The target is ribonuclease M5 from Aquificota, a TOPRIM-domain endonuclease that matures 5S rRNA. The sequence used here may represent one domain of the protein.

Target sequence: MELSSLKEWLQKLKESSQKEGVYTLVEGKRDLNKLKELGVKNIYPIKGKRFYDILEDLENAHLVIILTDLDKQGEKMYKKLSFILEREGVPVEGRFREKLKEIGIKHIEDIPVRSEDVSKENNTLS

Starting nanobody (VHH) sequence: EVQLVESGGGVVQPGGSLRLSCVASRITFRPKETAWYRQTPGNQRDWLATIFIDGDRYYADSVKGRFTVSRDNAKNTVYLQMNSLRPEDTALYYCRDNVVGYWGQGTLVTVSS

Modelled complex:
């Protein structure tokens, strides 16, 4: 498991999260706080909400990143959210969750990178 | 970069069948979570079916019972089998893998009476 691949993961997630109509769904407040600390935008915690409420709150979404935890319960939630979102015409972006699965991270709040690890990506390319 | 390429579209009479294929541009990529969509001009894209890596399958109500999504891991190909086709099934059909994230050019299906 390479730290540099987590750095690239975070950089790409931050870039995607800043695009209009792109939302990142997480389970709860601790996940939200972790991703917010890392500089991710447009984060939506789903705990305690009905699927109807989620869809209503995301009415302008055109792409959704789903970062439920990578255990059995989180996988079931991922599939259910994918189904309801796709049915409503909102595609799901799965590559960020798949990368965490490959790395072996189980819980979003435990991601072992900091936003400063990616702060220098802007200075060398034009 | 991995792209998915759709094929198998064509012209068919109502009640007919077609089988669409979705193939990754790189042979080393294995489709993991693939969805099929269709689109008519001026309208939003309609989701039709999803197949997950473990084989679970979900269908939109409009196609349940008529369309079947499947995957052949040996060929790195995802299929959409479309039976009992109707004129309203006429559309440009796309596949998208939720891990790849790209939209292809699509394959045109025309159901004409």
């Amino acid at each position: 498991m390479e730290l540099s691949s987590l750095k690239e993961w975070l950089q790409k997630l931050k870039e995607s999260s800043q695009k209009e109509g792109v939302y990142t769904l997480v389970e709860g407040k601790r996940d939200l706080n972790k991703l917010k600390e890392l500089g991710v935008k447009n984060i939506y915690p789903i705990k305690g909400k009905r699927f109807y409420d989620i869809l209503e709150d995301l009415e302008n979404a055109h792409l959704v990143i789903i970062l439920t935890d990578l255990d059995k319960q989180g996988e079931k939630m991922y599939k259910k959210l994918s189904f309801i979102l796709e049915r409503e015409g909102v595609p799901v972006e799965g590559r960020f969750r798949e990368k965490l699965k490959e790395i072996g991270i189980k819980h979003i709040e435990d991601i072992p990178v900091r936003s400063e690890d990616v702060s220098k990506e802007n200075n060398t390319l034009s | 970069e991995v792209q998915l390429v759709e094929s198998g579209g064509g012209v068919v009479q109502p009640g007919g069948s077609l089988r669409l294929s979705c193939v990754a541009s790189r042979i080393t990529f294995r489709p993991k979570e693939t969805a099929w969509y269709r689109q008519t001009p001026g309208n939003q894209r309609d989701w039709l079916a999803t197949i997950f890596i473990d084989g679970d399958r979900y269908y939109a109500d409009s196609v349940k019972g008529r369309f079947t999504v499947s995957r052949d891991n040996a060929k790195n190909t995802v299929y959409l089998q479309m039976n009992s086709l109707r004129p309203e099934d006429t559309a440009l059909y796309y596949c998208r893998d939720n891990v790849v994230g790209y939209w292809g050019q699509g394959t045109l299906v025309t159901v004409s009476s």

The site comprised a helical face of the target (Y78, K79, S82, F83, E86, R87), a loop (P91, V92, E93), the following helix (G94, R95, E98) and one strand residue, L63. Numbering runs sequentially along each chain, without an antibody numbering scheme. All structures and effects on binding were computed with a model, and none was measured. Each mutant was built from the current lead and compared with it, beginning with the starting nanobody.

## Mutant 1: R96M

R96M, in CDR3, was predicted to diminish binding sharply. The arginine had donated a hydrogen bond to the backbone of target V92, which a methionine side chain cannot do. The mutant could not be placed reliably on the target, so the importance of that bond remained an inference.

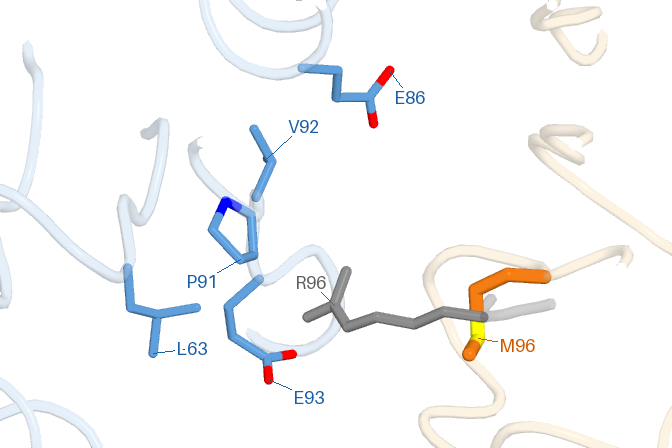
R96M near target E86, P91, V92 and E93, with the old side chain in gray, the new one in orange and target residues in blue. Throughout, dashed lines are the polar contacts of just the one model drawn; the discussion ignores those that don't recur across predictions.

## Mutant 2: N98K

With N98K in CDR3, the nanobody was more likely to bind, by the model. The asparagine had made a backbone-to-backbone hydrogen bond with target G94. Lysine kept it, lay against target V92 and formed a salt bridge with target E86, probably helped by both its length and its charge. Binder R96 also paired with that glutamate, and binder F52 reached target Y78. This mutant became the current lead.

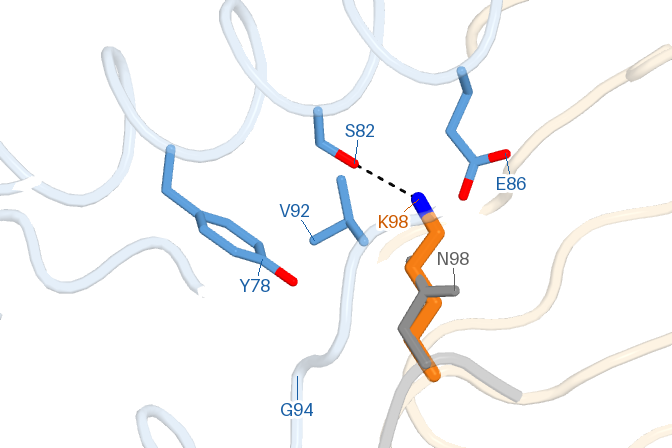
N98K with target S82, E86, V92 and G94.

## Mutant 3: F52L and K98L

The predicted effect of F52L (CDR2) with K98L (CDR3) was strongly negative, and no dependable complex emerged. Binder F52 had rested against target Y78 and K79, while binder K98 had paired with target E86. The leucines removed an aromatic face and a positive charge together, and either loss could have been responsible.

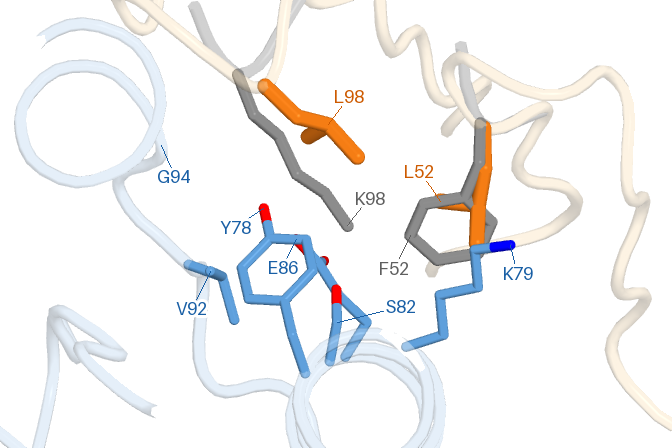
K98L and F52L laid onto the earlier design's pose, near target Y78, K79, E86 and V92.

## Mutant 4: E33V and Y102V

E33V (CDR1) and Y102V (CDR3) made binding much less likely, by the model. Binder E33 had lain against target Y78 and hydrogen-bonded to it, a bond that valine cannot supply. Binder Y102 had no consistent target contact but may have supported its own loop. The mutant's placement was too uncertain to examine either idea.

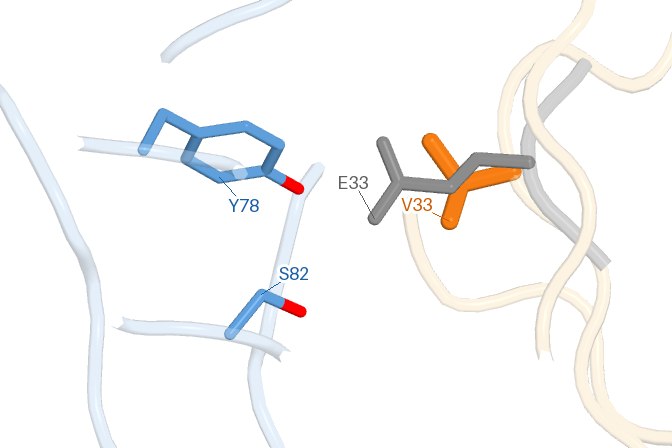
E33V laid onto the earlier design's pose, near target Y78 and S82.

## Mutant 5: F52L and V99L

F52L (CDR2) combined with V99L (CDR3) was predicted to diminish binding greatly. Binder L99 extended the valine's contact with target E98 to include G94 and R95, but binder L52 kept only target K79 and lost Y78. At target E86, binder T50 replaced Y37 as a hydrogen-bond partner. Both mutants carrying F52L had fared badly, suggesting that the ring mattered, although neither isolated it.

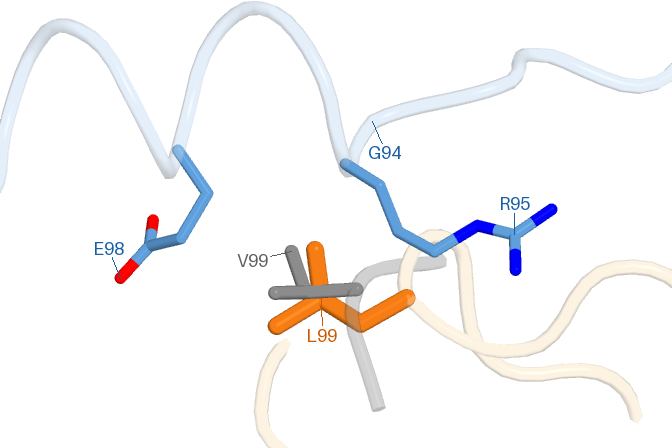
V99L with target G94, R95 and E98.

## Mutant 6: E33F and F52W

For E33F (CDR1) with F52W (CDR2), the predicted effect was heavily negative. Both original residues had touched target Y78. Two bulkier rings may have crowded that tyrosine, and phenylalanine could not replace the glutamate's hydrogen bond. The model found no convincing arrangement in which to check this.

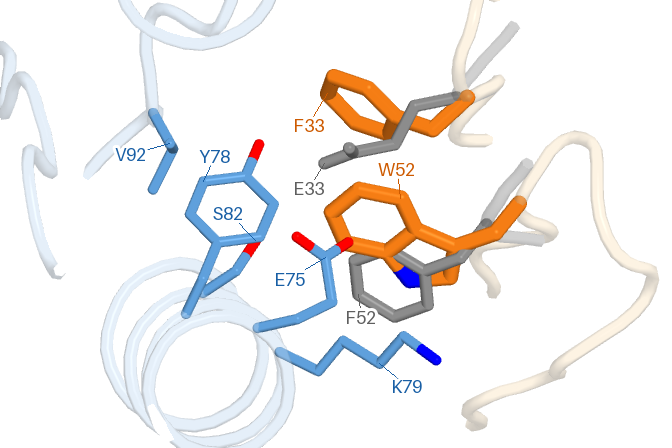
F52W and E33F laid onto the earlier design's pose, near target Y78, K79 and S82.

## Mutant 7: K32R and V99T

K32R (CDR1) together with V99T (CDR3) was predicted to boost binding. Binder K32 had formed salt bridges with target E98 and E102, yet the arginine made no lasting contact. Threonine, a polar residue shaped like valine, stayed against target E98. Binder K98 gained a backbone hydrogen bond with target R95, and binder R96 a salt bridge with target E93. A better-seated CDR3 may have outweighed the lost bridges. Both changes entered the current lead.

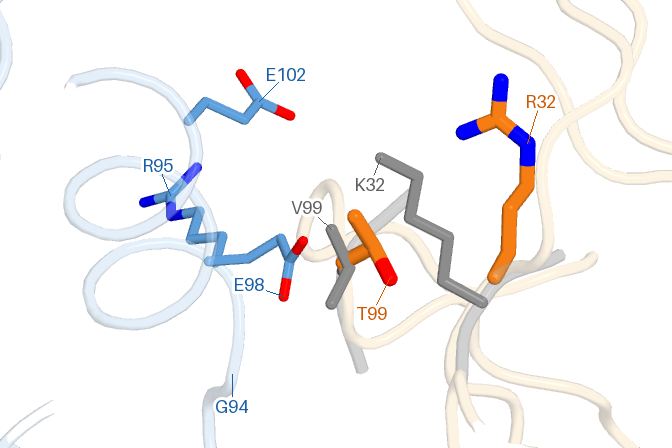
V99T and K32R with target G94, R95, E98 and E102.

## Mutant 8: R57T and V100Y

The mutant carrying R57T (CDR2) and V100Y (CDR3) was less likely to bind, by the model. Binder position 57 stayed out of regular contact with the target, and the tyrosine only grazed target R95, as the valine had. These contacts did not explain the decline.

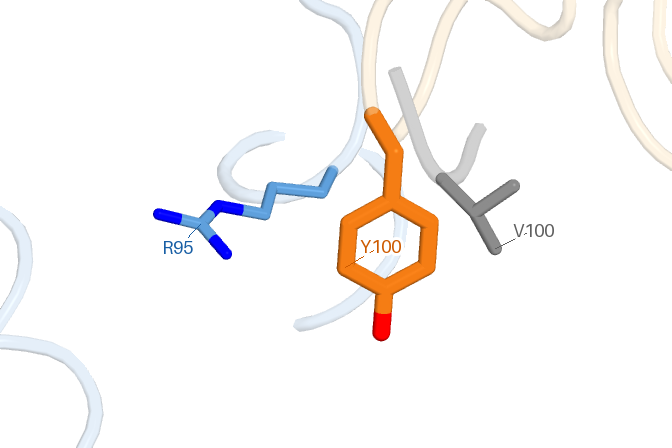
V100Y near target R95, with the old binder laid onto the new pose.

## Mutant 9: T34V, D56T and V100Y

T34V (CDR1), D56T (CDR2) and V100Y (CDR3) had a negative predicted effect. Binder Y100 now leaned on target M1 and R95, while position 34 remained out of contact. Binder D56 had formed a salt bridge with target K79, and threonine offered a neutral hydrogen bond instead. Binder R96 also lost its bridge to target E93, and binder E33 sat near the like-charged target E75. Poorer charge pairing was a plausible cause, despite a new bridge from binder R32 to target E98.

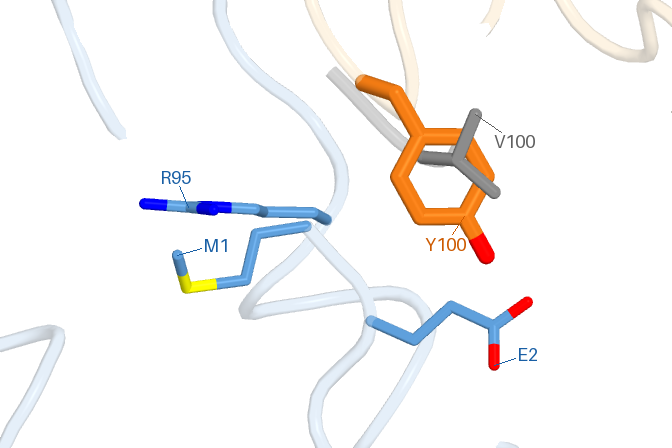
V100Y with target M1, E2 and R95.

## Mutant 10: F29Y

F29Y, in CDR1, was predicted to diminish binding. Neither ring had a stable target contact, so the added hydroxyl presumably acted indirectly, perhaps by shifting the loop. Binder R32 gained a salt bridge with target E98, but binder F52 left target S82, and binder K98 lost both its contact with target V92 and its backbone bond with target R95.

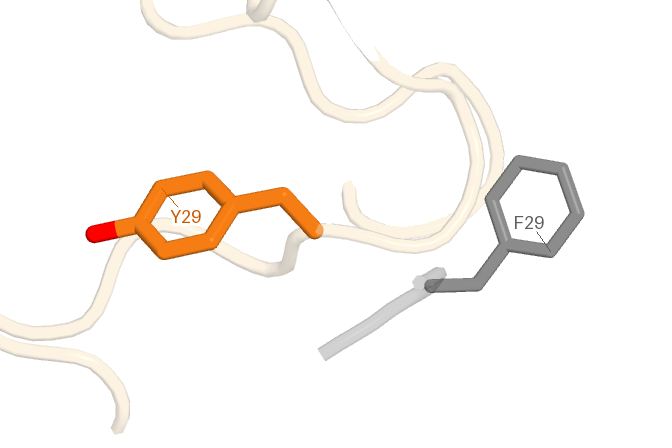
F29Y with the old binder laid onto the new pose and no target residue close enough to be drawn.

## Mutant 11: F52I, D56Y and Y59D

Three CDR2 changes, F52I, D56Y and Y59D, left the nanobody far less likely to bind, by the model. Binder F52 had covered target Y78, K79 and S82, binder D56 had paired with target K79, and binder Y59 had just brushed target F83. No trustworthy complex was obtained. Removing both a ring and an acid beside the target lysine may have been too costly.

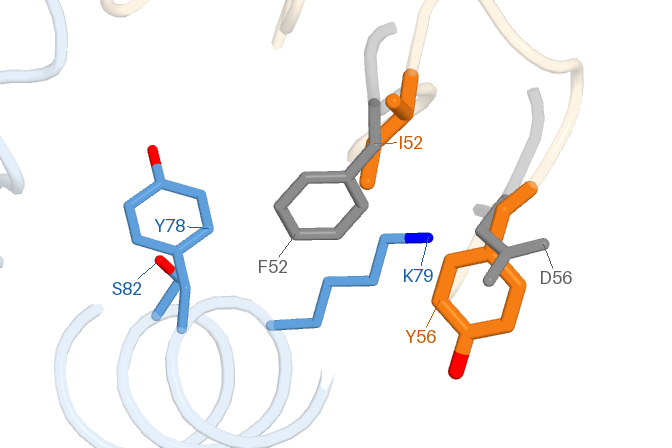
F52I and D56Y near target Y78, K79 and S82.

## Mutant 12: K98N

The predicted effect of K98N, restoring the original CDR3 residue, was strongly negative. Asparagine hydrogen-bonded to target E86 and kept the backbone bond with target G94. It lost the lysine's salt bridge, its contact with target V92 and its bonds to target S82 and R95. Binder E33 also ended up close to target E86, acid against acid. Together with mutant 2, this supported a long, positive side chain here.

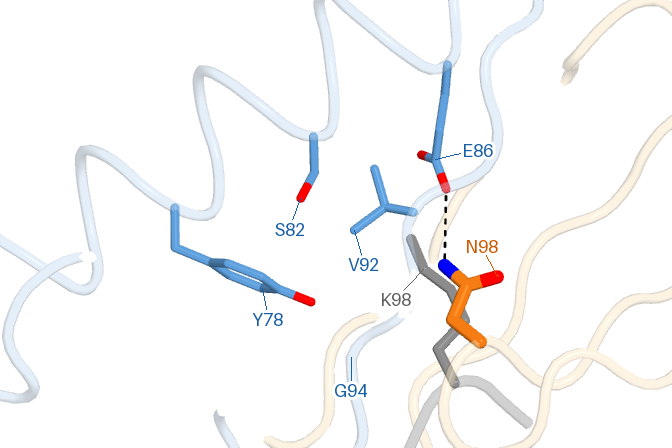
K98N with target S82, E86, V92 and G94.

## Mutant 13: R96L

R96L, in CDR3, was predicted to diminish binding. The arginine's hydrogen bond to the target V92 backbone and its salt bridge with target E93 disappeared, and leucine found no regular partner. Binder K98 also lost its bond to target S82. As with methionine earlier, a nonpolar side chain seemed unable to serve the polar groups of this target loop.

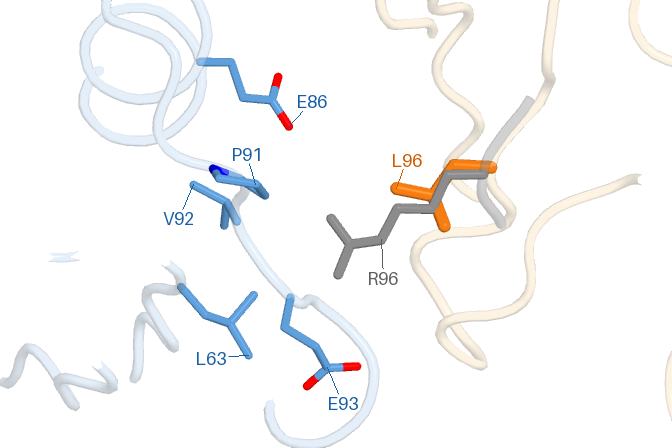
R96L near target P91, V92 and E93.

## Mutant 14: I53T

The predicted effect of I53T, in CDR2, was neutral. Isoleucine had rested against target E98, whereas the smaller threonine only skimmed target E98 and K101. That contact apparently contributed little, and the current lead kept I53.

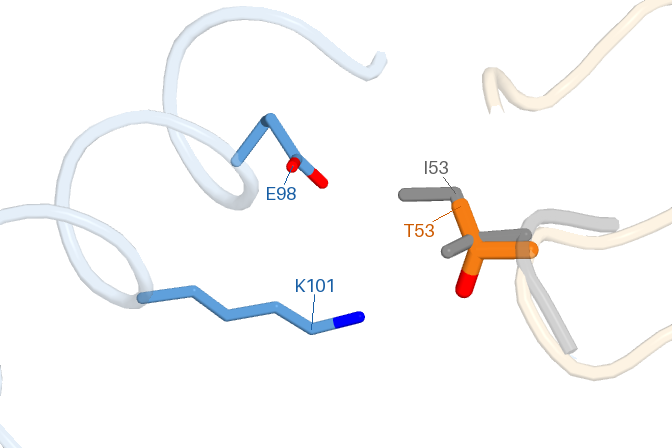
I53T near target E98 and K101.

## Mutant 15: R32H, E33D and V100Y

R32H and E33D (CDR1) with V100Y (CDR3) had a positive predicted effect. The shorter binder D33 preserved the hydrogen bond to target Y78, although it lay near the like-charged target E98. Binder Y100 settled against target R95, which the valine had only grazed, and H32, like the arginine, showed no persistent contact. Binder W47 and T50 replaced Y37 in bonding to target E86, and binder R96 lost its bridge to target E93.

The source of the gain was unclear, since both V100Y and the exchange of Y37 for T50 had also appeared in poorer mutants. All three changes were carried into the current lead.

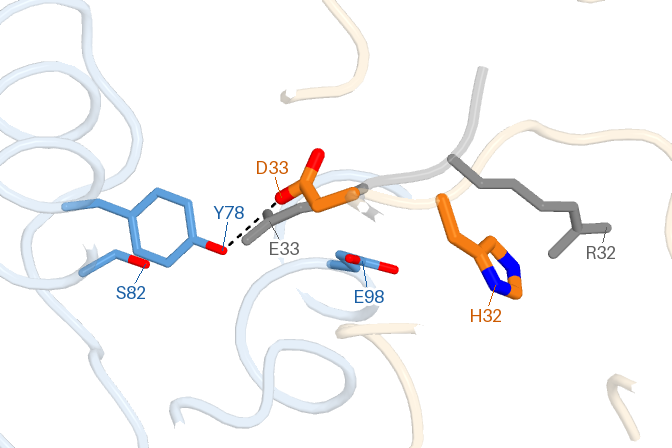
E33D and R32H with target Y78, S82 and E98.

## Mutant 16: Y58N and K98R

Y58N (CDR2) and K98R (CDR3) were together predicted to boost binding. Binder Y58 had lain against target K79 and F83; asparagine stayed against F83 and hydrogen-bonded to the K79 backbone. Binder R98 retained the lysine's bonds to target S82, E86 and G94 and added contact with target V92. Either the new hydrogen bond or arginine's broader charged group could have helped. This pair formed the new current lead.

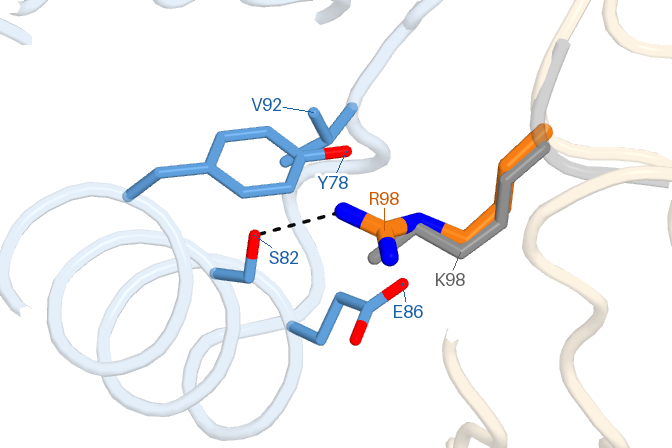
K98R with target Y78, S82, E86 and V92.

## Mutant 17: R98P

With R98P in CDR3, binding was much less likely, by the model, and the complex could not be positioned with confidence. Proline has neither the charge nor the reach that had let arginine engage target S82, E86 and V92. It also lacks a backbone NH and restricts the chain, which may have disrupted the pairing with target G94.

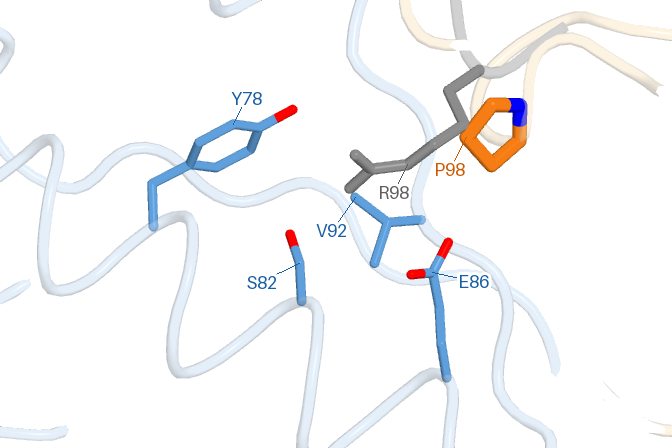
R98P laid onto the earlier design's pose, near target S82, E86 and V92.

## Mutant 18: D54S and D56Y

The CDR2 pair D54S and D56Y was predicted to diminish binding severely. Both aspartates had formed salt bridges with target K79. Serine hardly reached the lysine, and tyrosine lay against it without offering a charge. Binder H32 and T99 also lost hydrogen bonds that they made to target E98 in the current lead's model. Nonpolar contact appeared to be a poor substitute for the two acids.

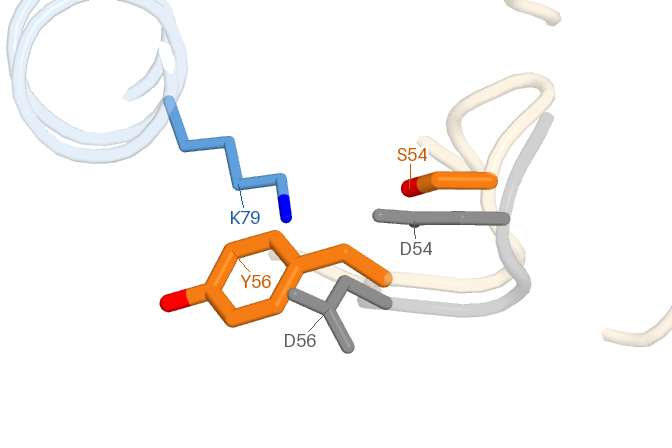
D56Y and D54S with target K79.

## Mutant 19: H32Y and N58M

H32Y (CDR1) with N58M (CDR2) had a large negative predicted effect. Binder H32 had touched and hydrogen-bonded to target E98, but tyrosine did not hold that contact. Binder M58 lay against target S82 and F83 without the asparagine's bond to the target K79 backbone. Binder Y37 again replaced W47 and T50 at target E86. The lost hydrogen bonds offered a likely explanation, though the two changes could not be separated.

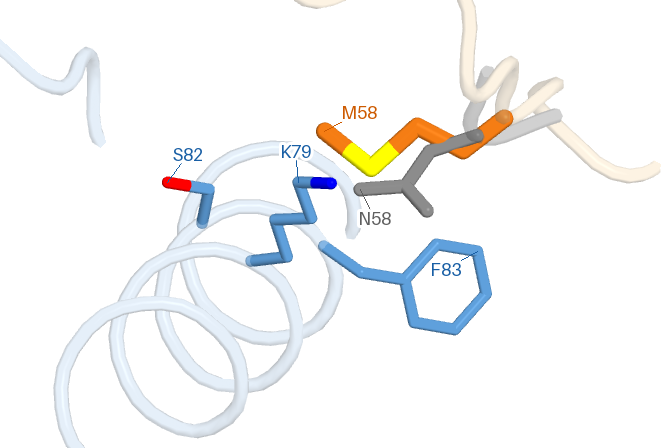
N58M with target K79, S82 and F83.

## What this target wants from a binder

The best design was mutant 16, which differed from the start by K32H, E33D, Y58N, N98R, V99T and V100Y. By the model, it was far more likely to bind than the starting nanobody, and its interface was predicted with confidence.

Final sequence: EVQLVESGGGVVQPGGSLRLSCVASRITFRPHDTAWYRQTPGNQRDWLATIFIDGDRNYADSVKGRFTVSRDNAKNTVYLQMNSLRPEDTALYYCRDRTYGYWGQGTLVTVSS

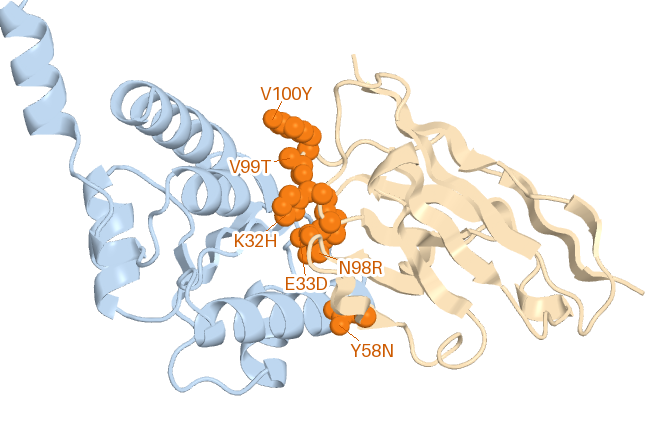
The whole final complex, with the target in pale blue, the binder in pale orange and side chains that differ from the start as orange spheres.

The predictions most clearly favored two basic residues in CDR3. Binder position 98 called for lysine or arginine, pairing with target E86 while its backbone bonded to target G94. Position 96 called for arginine, reaching the backbone of target V92.

The remaining preferences were less certain because they came from combined changes. On the binder, these were phenylalanine at 52 against target Y78 and K79, aspartates at 54 and 56 beside target K79, and an acid at 33 bonding to target Y78. The best design also used binder N58 at the target K79 backbone, H32 and T99 at target E98, and Y100 against target R95. Framework W47, never varied, covered target F83, E86 and R87.

The predictions argued against nonpolar residues at binder position 96, asparagine or proline at 98, and combinations that replaced F52 or removed the acids facing target K79. They also warned against assuming that positions outside the interface, such as binder F29, were free to change.